Q: The target is formate dehydrogenase from Nitrospirota: MRCVVKTPLPNGLDDLLVRARPPHGGPPDILRVLHAVHDLCGHIDAQLIPAIAHSQGVTEAEVAGVLSYYPSLNTQAIGRHRVQVCLGETCFANRCDRVVEAIRTKLGIDLGQTTSDGRFTLEPVSCVGNCAVSPSVRIDGALHGRVRPSDVPGLLDHYR

The starting design is a 74-residue minibinder: HRRPQRLLEYLEKHLYESDSVSKELYREGRRLIREGHRLIVRYMRLKRKGKEHEVDEEFERLIKKLEKIIKELQ

In silico complex, binder last:
Amino acid sequence: MRCVVKTPLPNGLDDLLVRARPPHGGPPDILRVLHAVHDLCGHIDAQLIPAIAHSQGVTEAEVAGVLSYYPSLNTQAIGRHRVQVCLGETCFANRCDRVVEAIRTKLGIDLGQTTSDGRFTLEPVSCVGNCAVSPSVRIDGALHGRVRPSDVPGLLDHYR
Amino acid sequence: HRRPQRLLEYLEKHLYESDSVSKELYREGRRLIREGHRLIVRYMRLKRKGKEHEVDEEFERLIKKLEKIIKELQ
């Protein structure tokens, strides 16, 4: 489940803070709150930092610092599936630009964006690890080699 | 500094999940988690200035305290 950060901040956070309270009372620790948000949303949207800081009686910089220290707490909304396309010189020579355009057309997004339904994030990379099978596309770590533009719709439809 | 993060996450999880933890150990654990996060915030500020080593001894003392309380939870 993804908390697409279009939910108004105060109401969703208040409910979460109540549920995160420790069994012996008192306010939850910053880490407990951050874990609860991350469990609910799959990431921690920067829009929540002011409300979290207010609830904890600390500055936004303090929340951001704690958040940055823990690698297990993702801070960017990432679609359910990561589509990584190689833009290296070898892949360009093999017309990866046509494959990238097919992906952009199919998904309706640009590089660096996530589809509105939260399904795909499209990312450029310098190398997907095997230029011998260019043009290549990596989806959720799985490498798909020698991808033609016409293959793209069927390929992406396998990732729900 | 990666070791303190894992000890802090472990402590937080077990303090909230165990109903058998004494009130005394619970309060000590909560205090130690807050101490750890205050040190982390200071570390992050110092890191931006290239002075993160100023808290090395404080992290070592924190690690020892975390290891001790985690042993008591077991």
């Amino acid at each position: 489940m993804r908390c697409v950060v279009k939910t108004p901040l105060p109401n969703g956070l208040d409910d979460l803070l109540v549920r995160a309270r420790p069994p012996h009372g008192g306010p939850p620790d910053i880490l407990r709150v951050l874990h609860a948000v991350h469990d609910l949303c799959g990431h921690i949207d920067a829009q929540l930092i002011p409300a979290i800081a207010h609830s904890q009686g600390v500055t936004e910089a303090e929340v951001a610092g704690v958040l940055s220290y823990y690698p297990s707490l993702n801070t960017q909304a990432i679609g359910r599936h990561r589509v990584q396309v190689c833009l290296g010189e070898t892949c360009f020579a093999n017309r990866c630009d046509r494959v990238v355009e097919a992906i952009r057309t199919k998904l309706g997004i640009d590089l660096g964006q996530t589809t509105s339904d939260g399904r795909f994030t499209l990312e450029p990379v310098s190398c997907v690890g095997n230029c011998a099978v260019s043009p290549s596309v990596r989806i959720d770590g799985a490498l798909h080699g020698r991808v033609r533009p016409s293959d793209v719709p069927g390929l992406l439809d396998h990732y729900r | 500094h990666r070791r303190p993060q894992r000890l802090l996450e472990y402590l937080e999880k077990h303090l909230y999940e165990s109903d058998s933890v004494s009130k005394e150990l619970y309060r000590e654990g909560r205090r130690l988690i807050r101490e750890g996060h205050r040190l982390i915030v200071r570390y992050m500020r110092l890191k931006r200035k290239g002075k993160e080593h100023e808290v090395d001894e404080e992290f070592e003392r924190l690690i020892k305290k975390l290891e001790k309380i985690i042993k008591e939870l077991q």

How does it sit on the target?

A: Every structure and outcome here is a computational prediction, not a measurement. The binder's first two helices form most of the interface. On helix 1, Glu9 hydrogen-bonds to target His35 and Ser72, Glu12 forms a salt bridge with target Arg32, and Tyr16 hydrogen-bonds to target Asp29. On helix 2, Arg30 reaches the target's proline-rich loop, while His37, Ile40, Val41, Tyr43 and Met44 line the target stretch from Glu62 to Tyr70.

Q: What does His37Gln + Met44Trp do?

A: This design outperforms the start in silico and becomes the parent for further mutations. His37 lay against target Leu31, Val66 and Tyr70, hydrogen-bonding to that tyrosine, whereas Gln37 bonds to the backbone of target Ile30. Trp44 trades methionine's contacts with target Ser68 and Tyr69 for a hydrogen bond to the backbone of target Gly65. Satisfying backbone groups may help, but neither mutation can be credited alone.

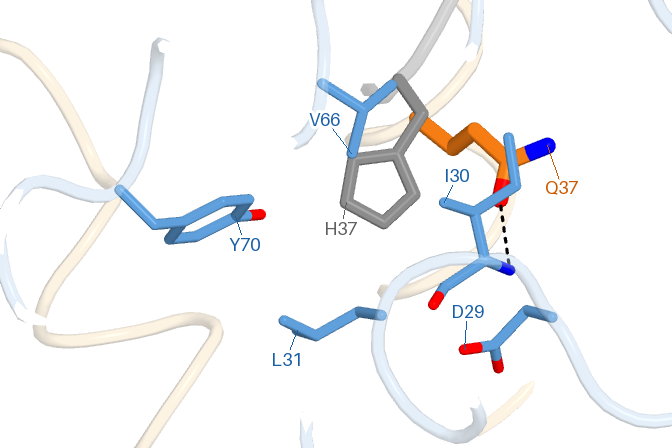
His37Gln, with the old side chain in gray, the new one in orange, and target Ile30, Leu31, Val66 and Tyr70 in blue. Dashes in these pictures mark polar contacts in a single prediction; the discussion ignores those that don't recur across predictions.

Q: What about Glu9Asp + Arg48Pro?

A: It ranks far lower than the parent, with no reliable placement on the target. Aspartate may be too short to keep Glu9's hydrogen bonds to target His35 and Ser72. Binder Arg48 has no consistent target contact, but proline there could disrupt helix 2.

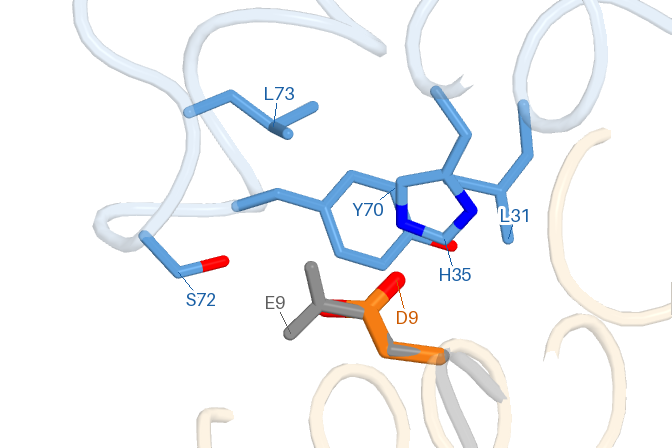
Glu9Asp, overlaid on the parent's pose, near target His35, Tyr70 and Ser72.

Q: And Glu9Tyr + Arg34Asn?

A: Predicted binding is greatly reduced, and no clear binding mode emerges. A bulky ring probably cannot replace the carboxylate beside target His35 and Ser72. Binder Arg34 only grazes target Asp29, though asparagine, a poor helix former, could add to the damage.

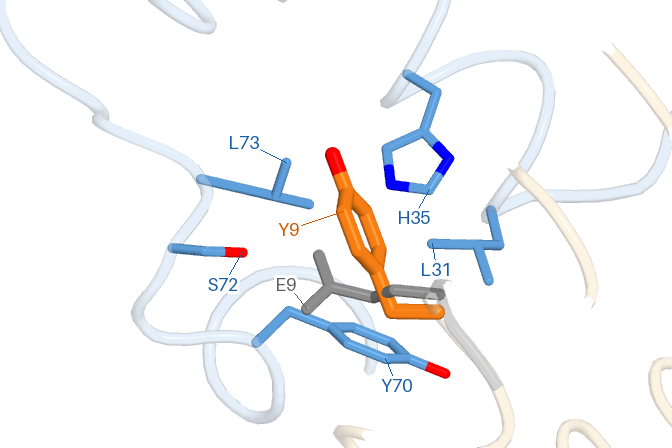
Glu9Tyr, overlaid on the parent's pose, near target His35, Tyr70 and Ser72.

Q: How does Val41Ala fare?

A: It is predicted to be severely damaging. Val41, on helix 2, rests against target Glu62, and with alanine the binder no longer docks convincingly. Since alanine suits helices well, lost packing is the likelier cause.

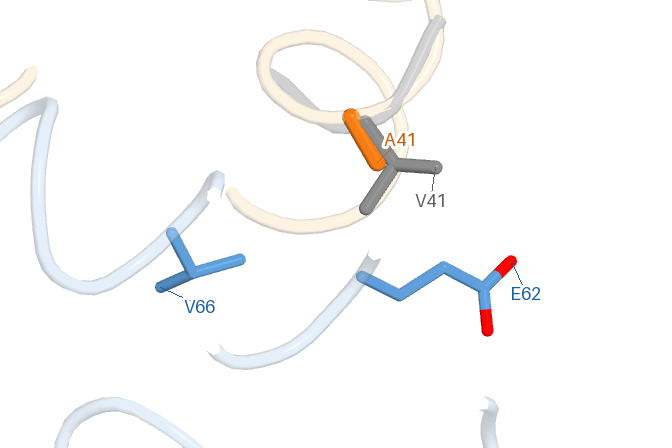
Val41Ala, placed on the parent's pose, beside target Glu62 and Val66.

Q: What happens with Gln5Ile + Trp44Ile?

A: The design underperforms badly in silico and has no dependable pose. Binder Gln5 lay against target Tyr69 and Tyr70, while Trp44 bonded to the backbone of target Gly65. Isoleucine's branched side chain offers no hydrogen bond and may fit poorly at either site.

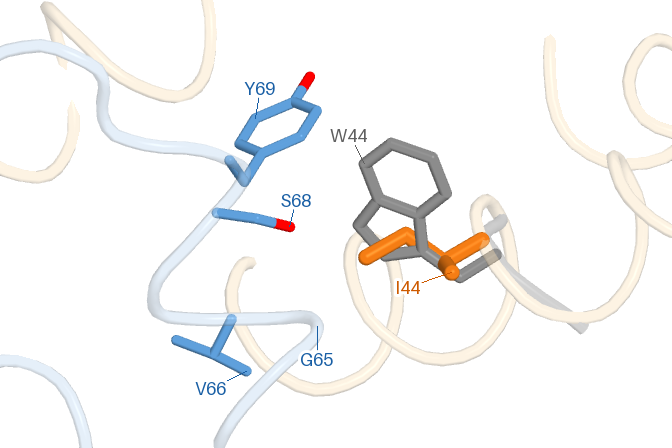
Trp44Ile, overlaid on the parent's pose, near target Gly65, Ser68 and Tyr69.

Q: What about Pro4Ile + Arg30Met?

A: This pair ranks far lower, its placement uncertain. In the parent, Pro4 touches target Tyr69, while Arg30 meets the target loop by packing against Pro22, bonding to the Pro27 backbone and pairing with Asp29. Methionine cannot make those polar contacts, a plausible cause, although Pro4Ile may contribute.

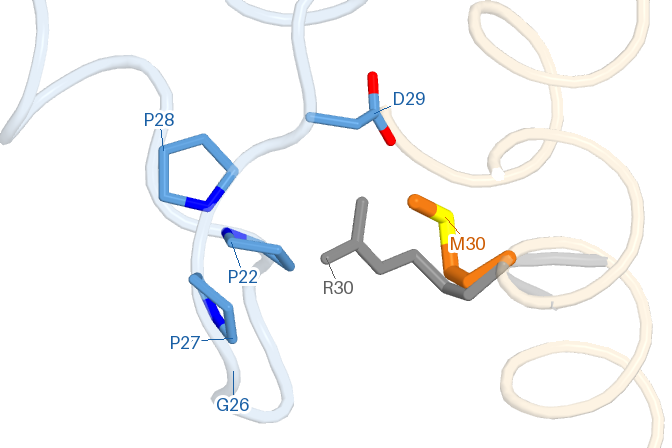
Arg30Met, placed on the parent's pose, beside target Pro22, Pro27 and Asp29.

Q: And Arg30Leu + Phe59Met?

A: Predicted binding drops sharply, leaving no trustworthy pose. Leucine likewise lacks arginine's hydrogen-bond donors for the target loop. Binder Phe59, on helix 3, only brushes target Tyr69, but replacing it might disturb the binder's own packing.

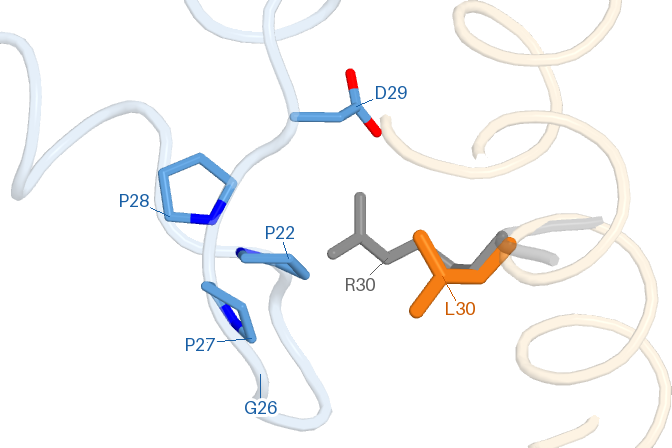
Arg30Leu, placed on the parent's pose, beside target Pro22, Pro27 and Asp29.

Q: What does Gln5Glu do?

A: It is predicted to be tolerated, ranking about level with the parent, and is not carried forward. The similarly shaped glutamate stays against target Tyr69 and Tyr70 and also reaches Pro71. Elsewhere, binder Arg3 gains a hydrogen bond to the target's Tyr69 backbone, while binder Arg30 loses its salt bridge, changes that may offset each other.

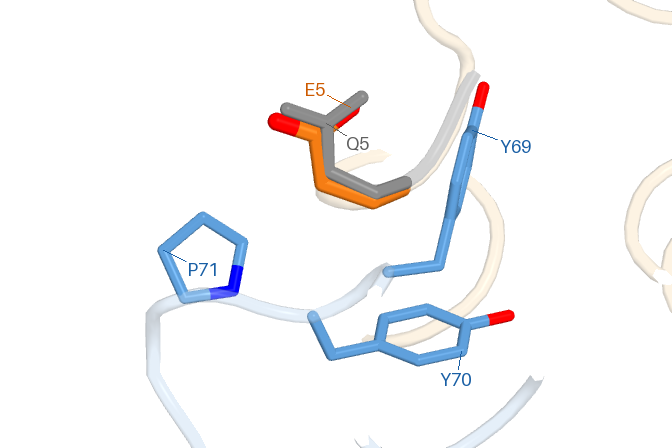
Gln5Glu beside target Tyr69, Tyr70 and Pro71.

Q: How about Glu12Ser?

A: Predicted binding is improved, and this design becomes the parent. Glu12 paired with target Arg32 and hydrogen-bonded to target His35. Serine instead bonds to target Asp29 while staying against Leu31. Binder Gln5 and Tyr16 gain hydrogen bonds to the target's Tyr69 backbone and Asp29, respectively, although binder Arg30 loses its salt bridge. A small, neutral donor may suit the surroundings of target Asp29 better than another negative charge.

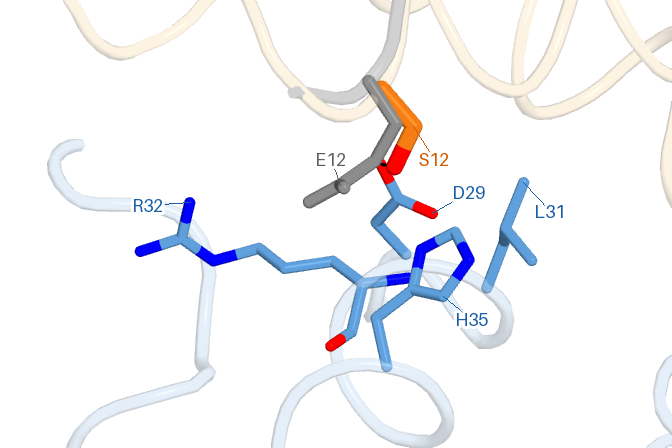
Glu12Ser among target Asp29, Leu31, Arg32 and His35.

Q: What happens with Val41Tyr?

A: It ranks far below the new parent and finds no well-defined pose. Tyrosine is probably too large for valine's place against target Glu62. Given the alanine result, this site seems to need a close match in size.

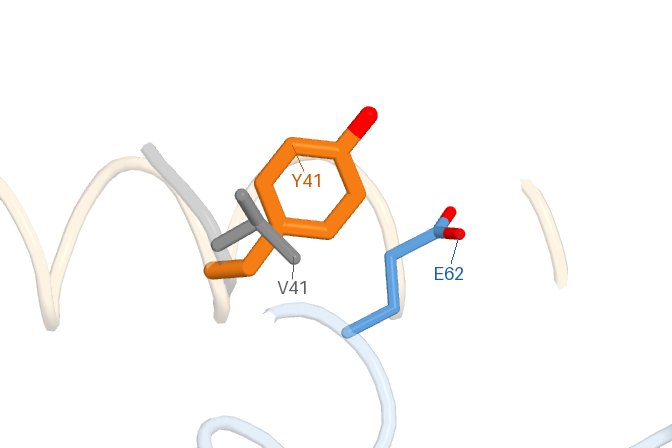
Val41Tyr, overlaid on the parent's pose, beside target Glu62.

Q: And Leu8Val + Tyr26His?

A: The pair is predicted to be highly damaging, with docking left unresolved. Binder Tyr26 leans on target His24, and a smaller, more polar ring may cover it less well. Binder Leu8 only skims target Leu31 and Tyr70, but valine could weaken helix 1. Either could be responsible.

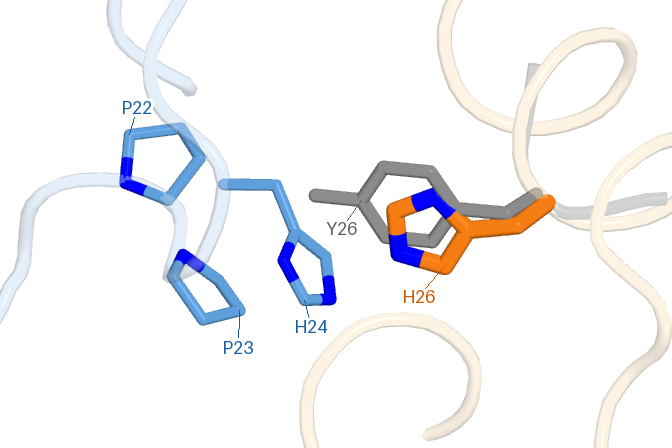
Tyr26His, placed on the parent's pose, near target Pro22, Pro23 and His24.

Q: What about Ser12Glu + Tyr16Lys?

A: This design underperforms heavily in silico, without a credible pose. It gives up both Ser12 and Tyr16 as hydrogen-bond partners for target Asp29, along with the ring lying against target Pro22, Pro23 and Arg32. The previous parent docked with Glu12 and differs only at position 16, which points to the lysine. It lacks a flat packing surface and may be repelled by target Arg32.

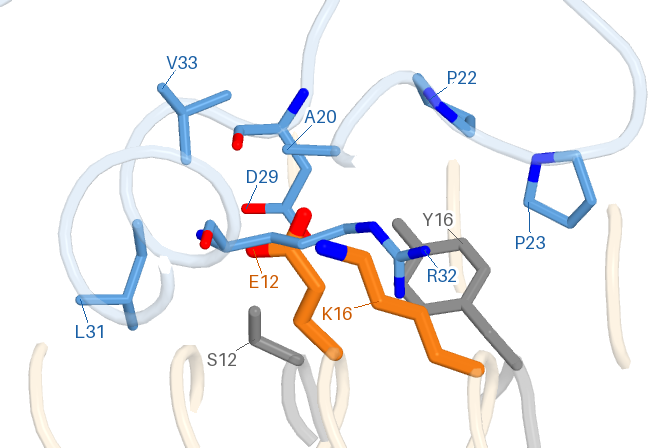
Ser12Glu + Tyr16Lys, overlaid on the parent's pose, near target Pro22, Pro23, Asp29, Leu31 and Arg32.

Q: How does Pro4Phe + Arg30Glu fare?

A: It ranks much lower, though it still docks. Phe4 settles against target Tyr69. Glu30 touches target Pro27 but loses arginine's bond to that backbone and its contact with target Pro22. Despite new hydrogen bonds from binder Gln5 and Gln37, Glu9 loses its bond to target Ser72, Tyr16 its bond to target Asp29, and Tyr26 its contact with target His24. Repulsion between Glu30 and target Asp29 could shift the interface, but Pro4Phe cannot be excluded.

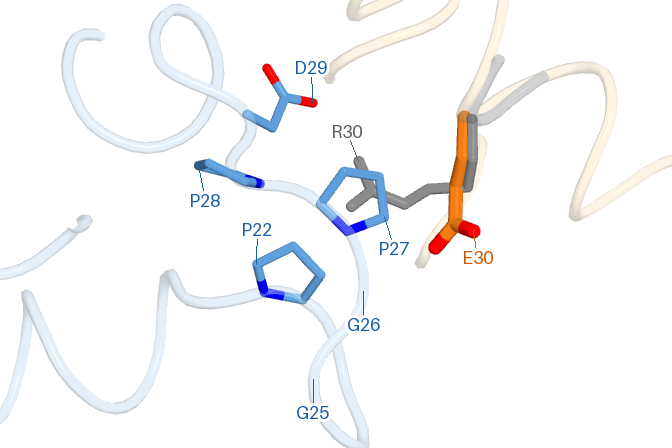
Arg30Glu beside target Pro22, Pro27 and Asp29.

Q: What does Tyr16Trp do?

A: Predicted binding is strongly reduced, and the pose becomes unreliable. Tryptophan is aromatic too, but it is larger and lacks the hydroxyl that bonds to target Asp29. The site appears to favor tyrosine's particular shape and hydrogen bonding.

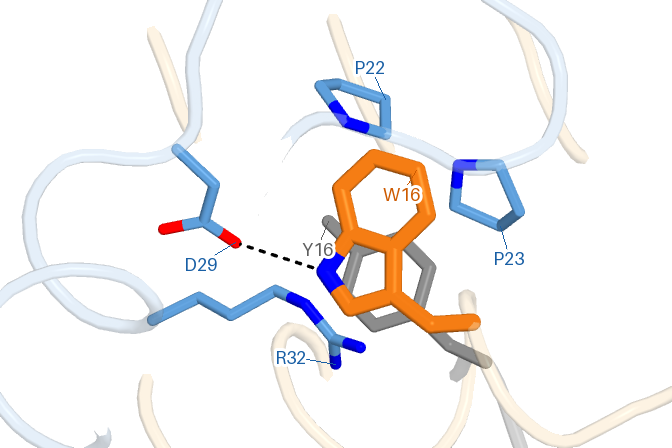
Tyr16Trp near target Pro22, Pro23, Asp29 and Arg32.

Q: And Ile33His + Trp44Tyr?

A: This pair ranks far lower, with no convincing arrangement on the target. In the parent, Ile33 contacts target Asp29, while Trp44 bonds to the target's Gly65 backbone and now covers Ser68 and Tyr69 too. Histidine may pack poorly, or tyrosine may miss that bond, but the effects cannot be separated.

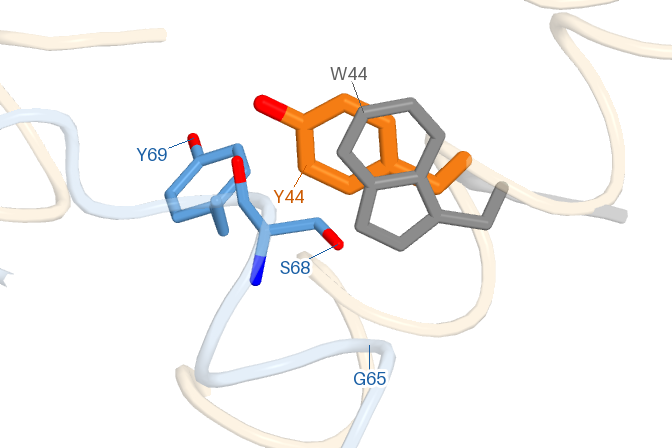
Trp44Tyr, placed on the parent's pose, near target Gly65, Ser68 and Tyr69.

Q: What about Ile40Val + Trp44Met?

A: The combination is predicted to be advantageous and becomes the parent. Ile40 lay against target Tyr69 and Tyr70, whereas the smaller valine meets target Val66 and Tyr69. Restored Met44 covers target Gly65, Ser68 and Tyr69 without tryptophan's hydrogen bond, so that bond seems dispensable. Binder Gln5 gains contact with target Pro71, while Glu9 loses packing against target Leu31 and His35. The slimmer pair may seat helix 2 better, though neither mutation is isolated.

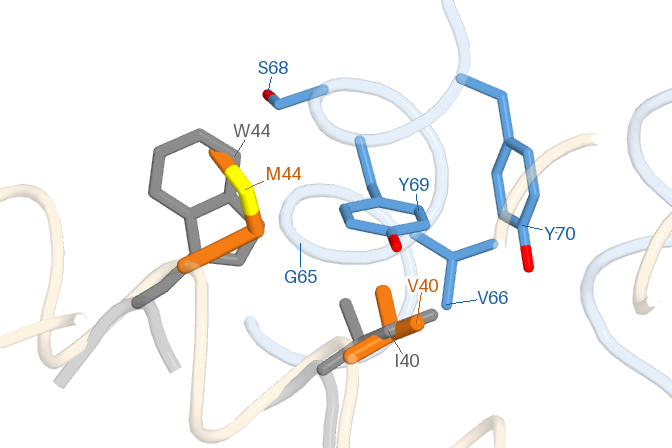
Ile40Val + Trp44Met against target Gly65, Val66, Ser68, Tyr69 and Tyr70.

Q: How does Tyr43Leu fare?

A: It underperforms the parent in silico and is not kept. Leucine still touches target Tyr69, but binder His1 loses its packing and hydrogen bond there, and binder Gln5 loses its bond to that residue's backbone. The aromatic ring at binder position 43 may help organize this cluster.

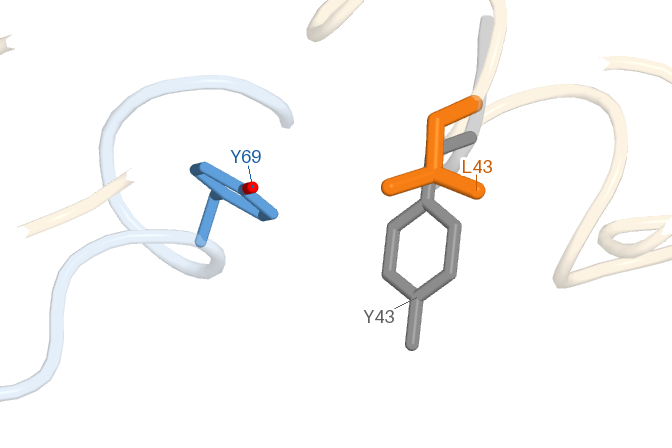
Tyr43Leu beside target Tyr69.

Q: Which design ranks highest overall?

A: The one carrying Glu12Ser + His37Gln + Ile40Val, with position 44 back at its original methionine. It ranks far above the start, and its interface is confidently predicted.

Its sequence is: HRRPQRLLEYLSKHLYESDSVSKELYREGRRLIREGQRLVVRYMRLKRKGKEHEVDEEFERLIKKLEKIIKELQ

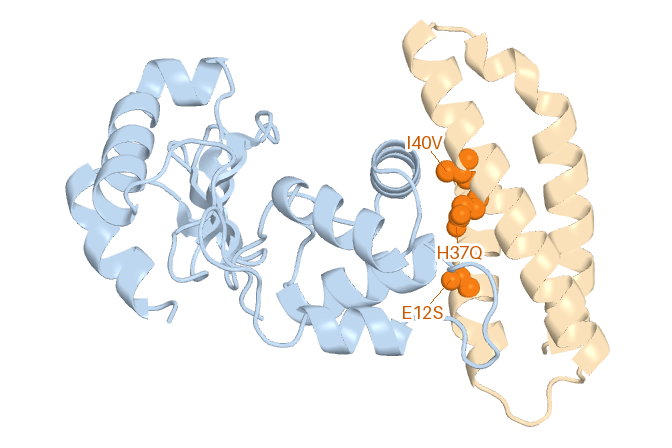
The final complex, with the target in pale blue, the binder in pale orange, and binder Ser12, Gln37 and Val40 as orange spheres.

Q: What does this target want from a binder?

A: Around target Asp29, the predictions favor well-placed hydrogen bonds. Binder Ser12 and Tyr16 offer it hydroxyls, while binder Arg30 and Gln37 bond to the target backbone at Pro27 and Ile30. Binder Glu9 supplies a long carboxylate for target His35 and Ser72. The starting salt bridges appear expendable.

Along the target stretch from Glu62 to Tyr70, they favor closely fitted packing from the binder: compact valines at 40 and 41, aromatic Tyr43 and flexible Met44, with glutamine or glutamate at 5.

They argue most directly against alanine or tyrosine at binder position 41, lysine or tryptophan at 16, and leucine at 43. Replacing binder Glu9 or Arg30, or putting proline into helix 2, also looks risky, although that evidence comes only from paired mutations.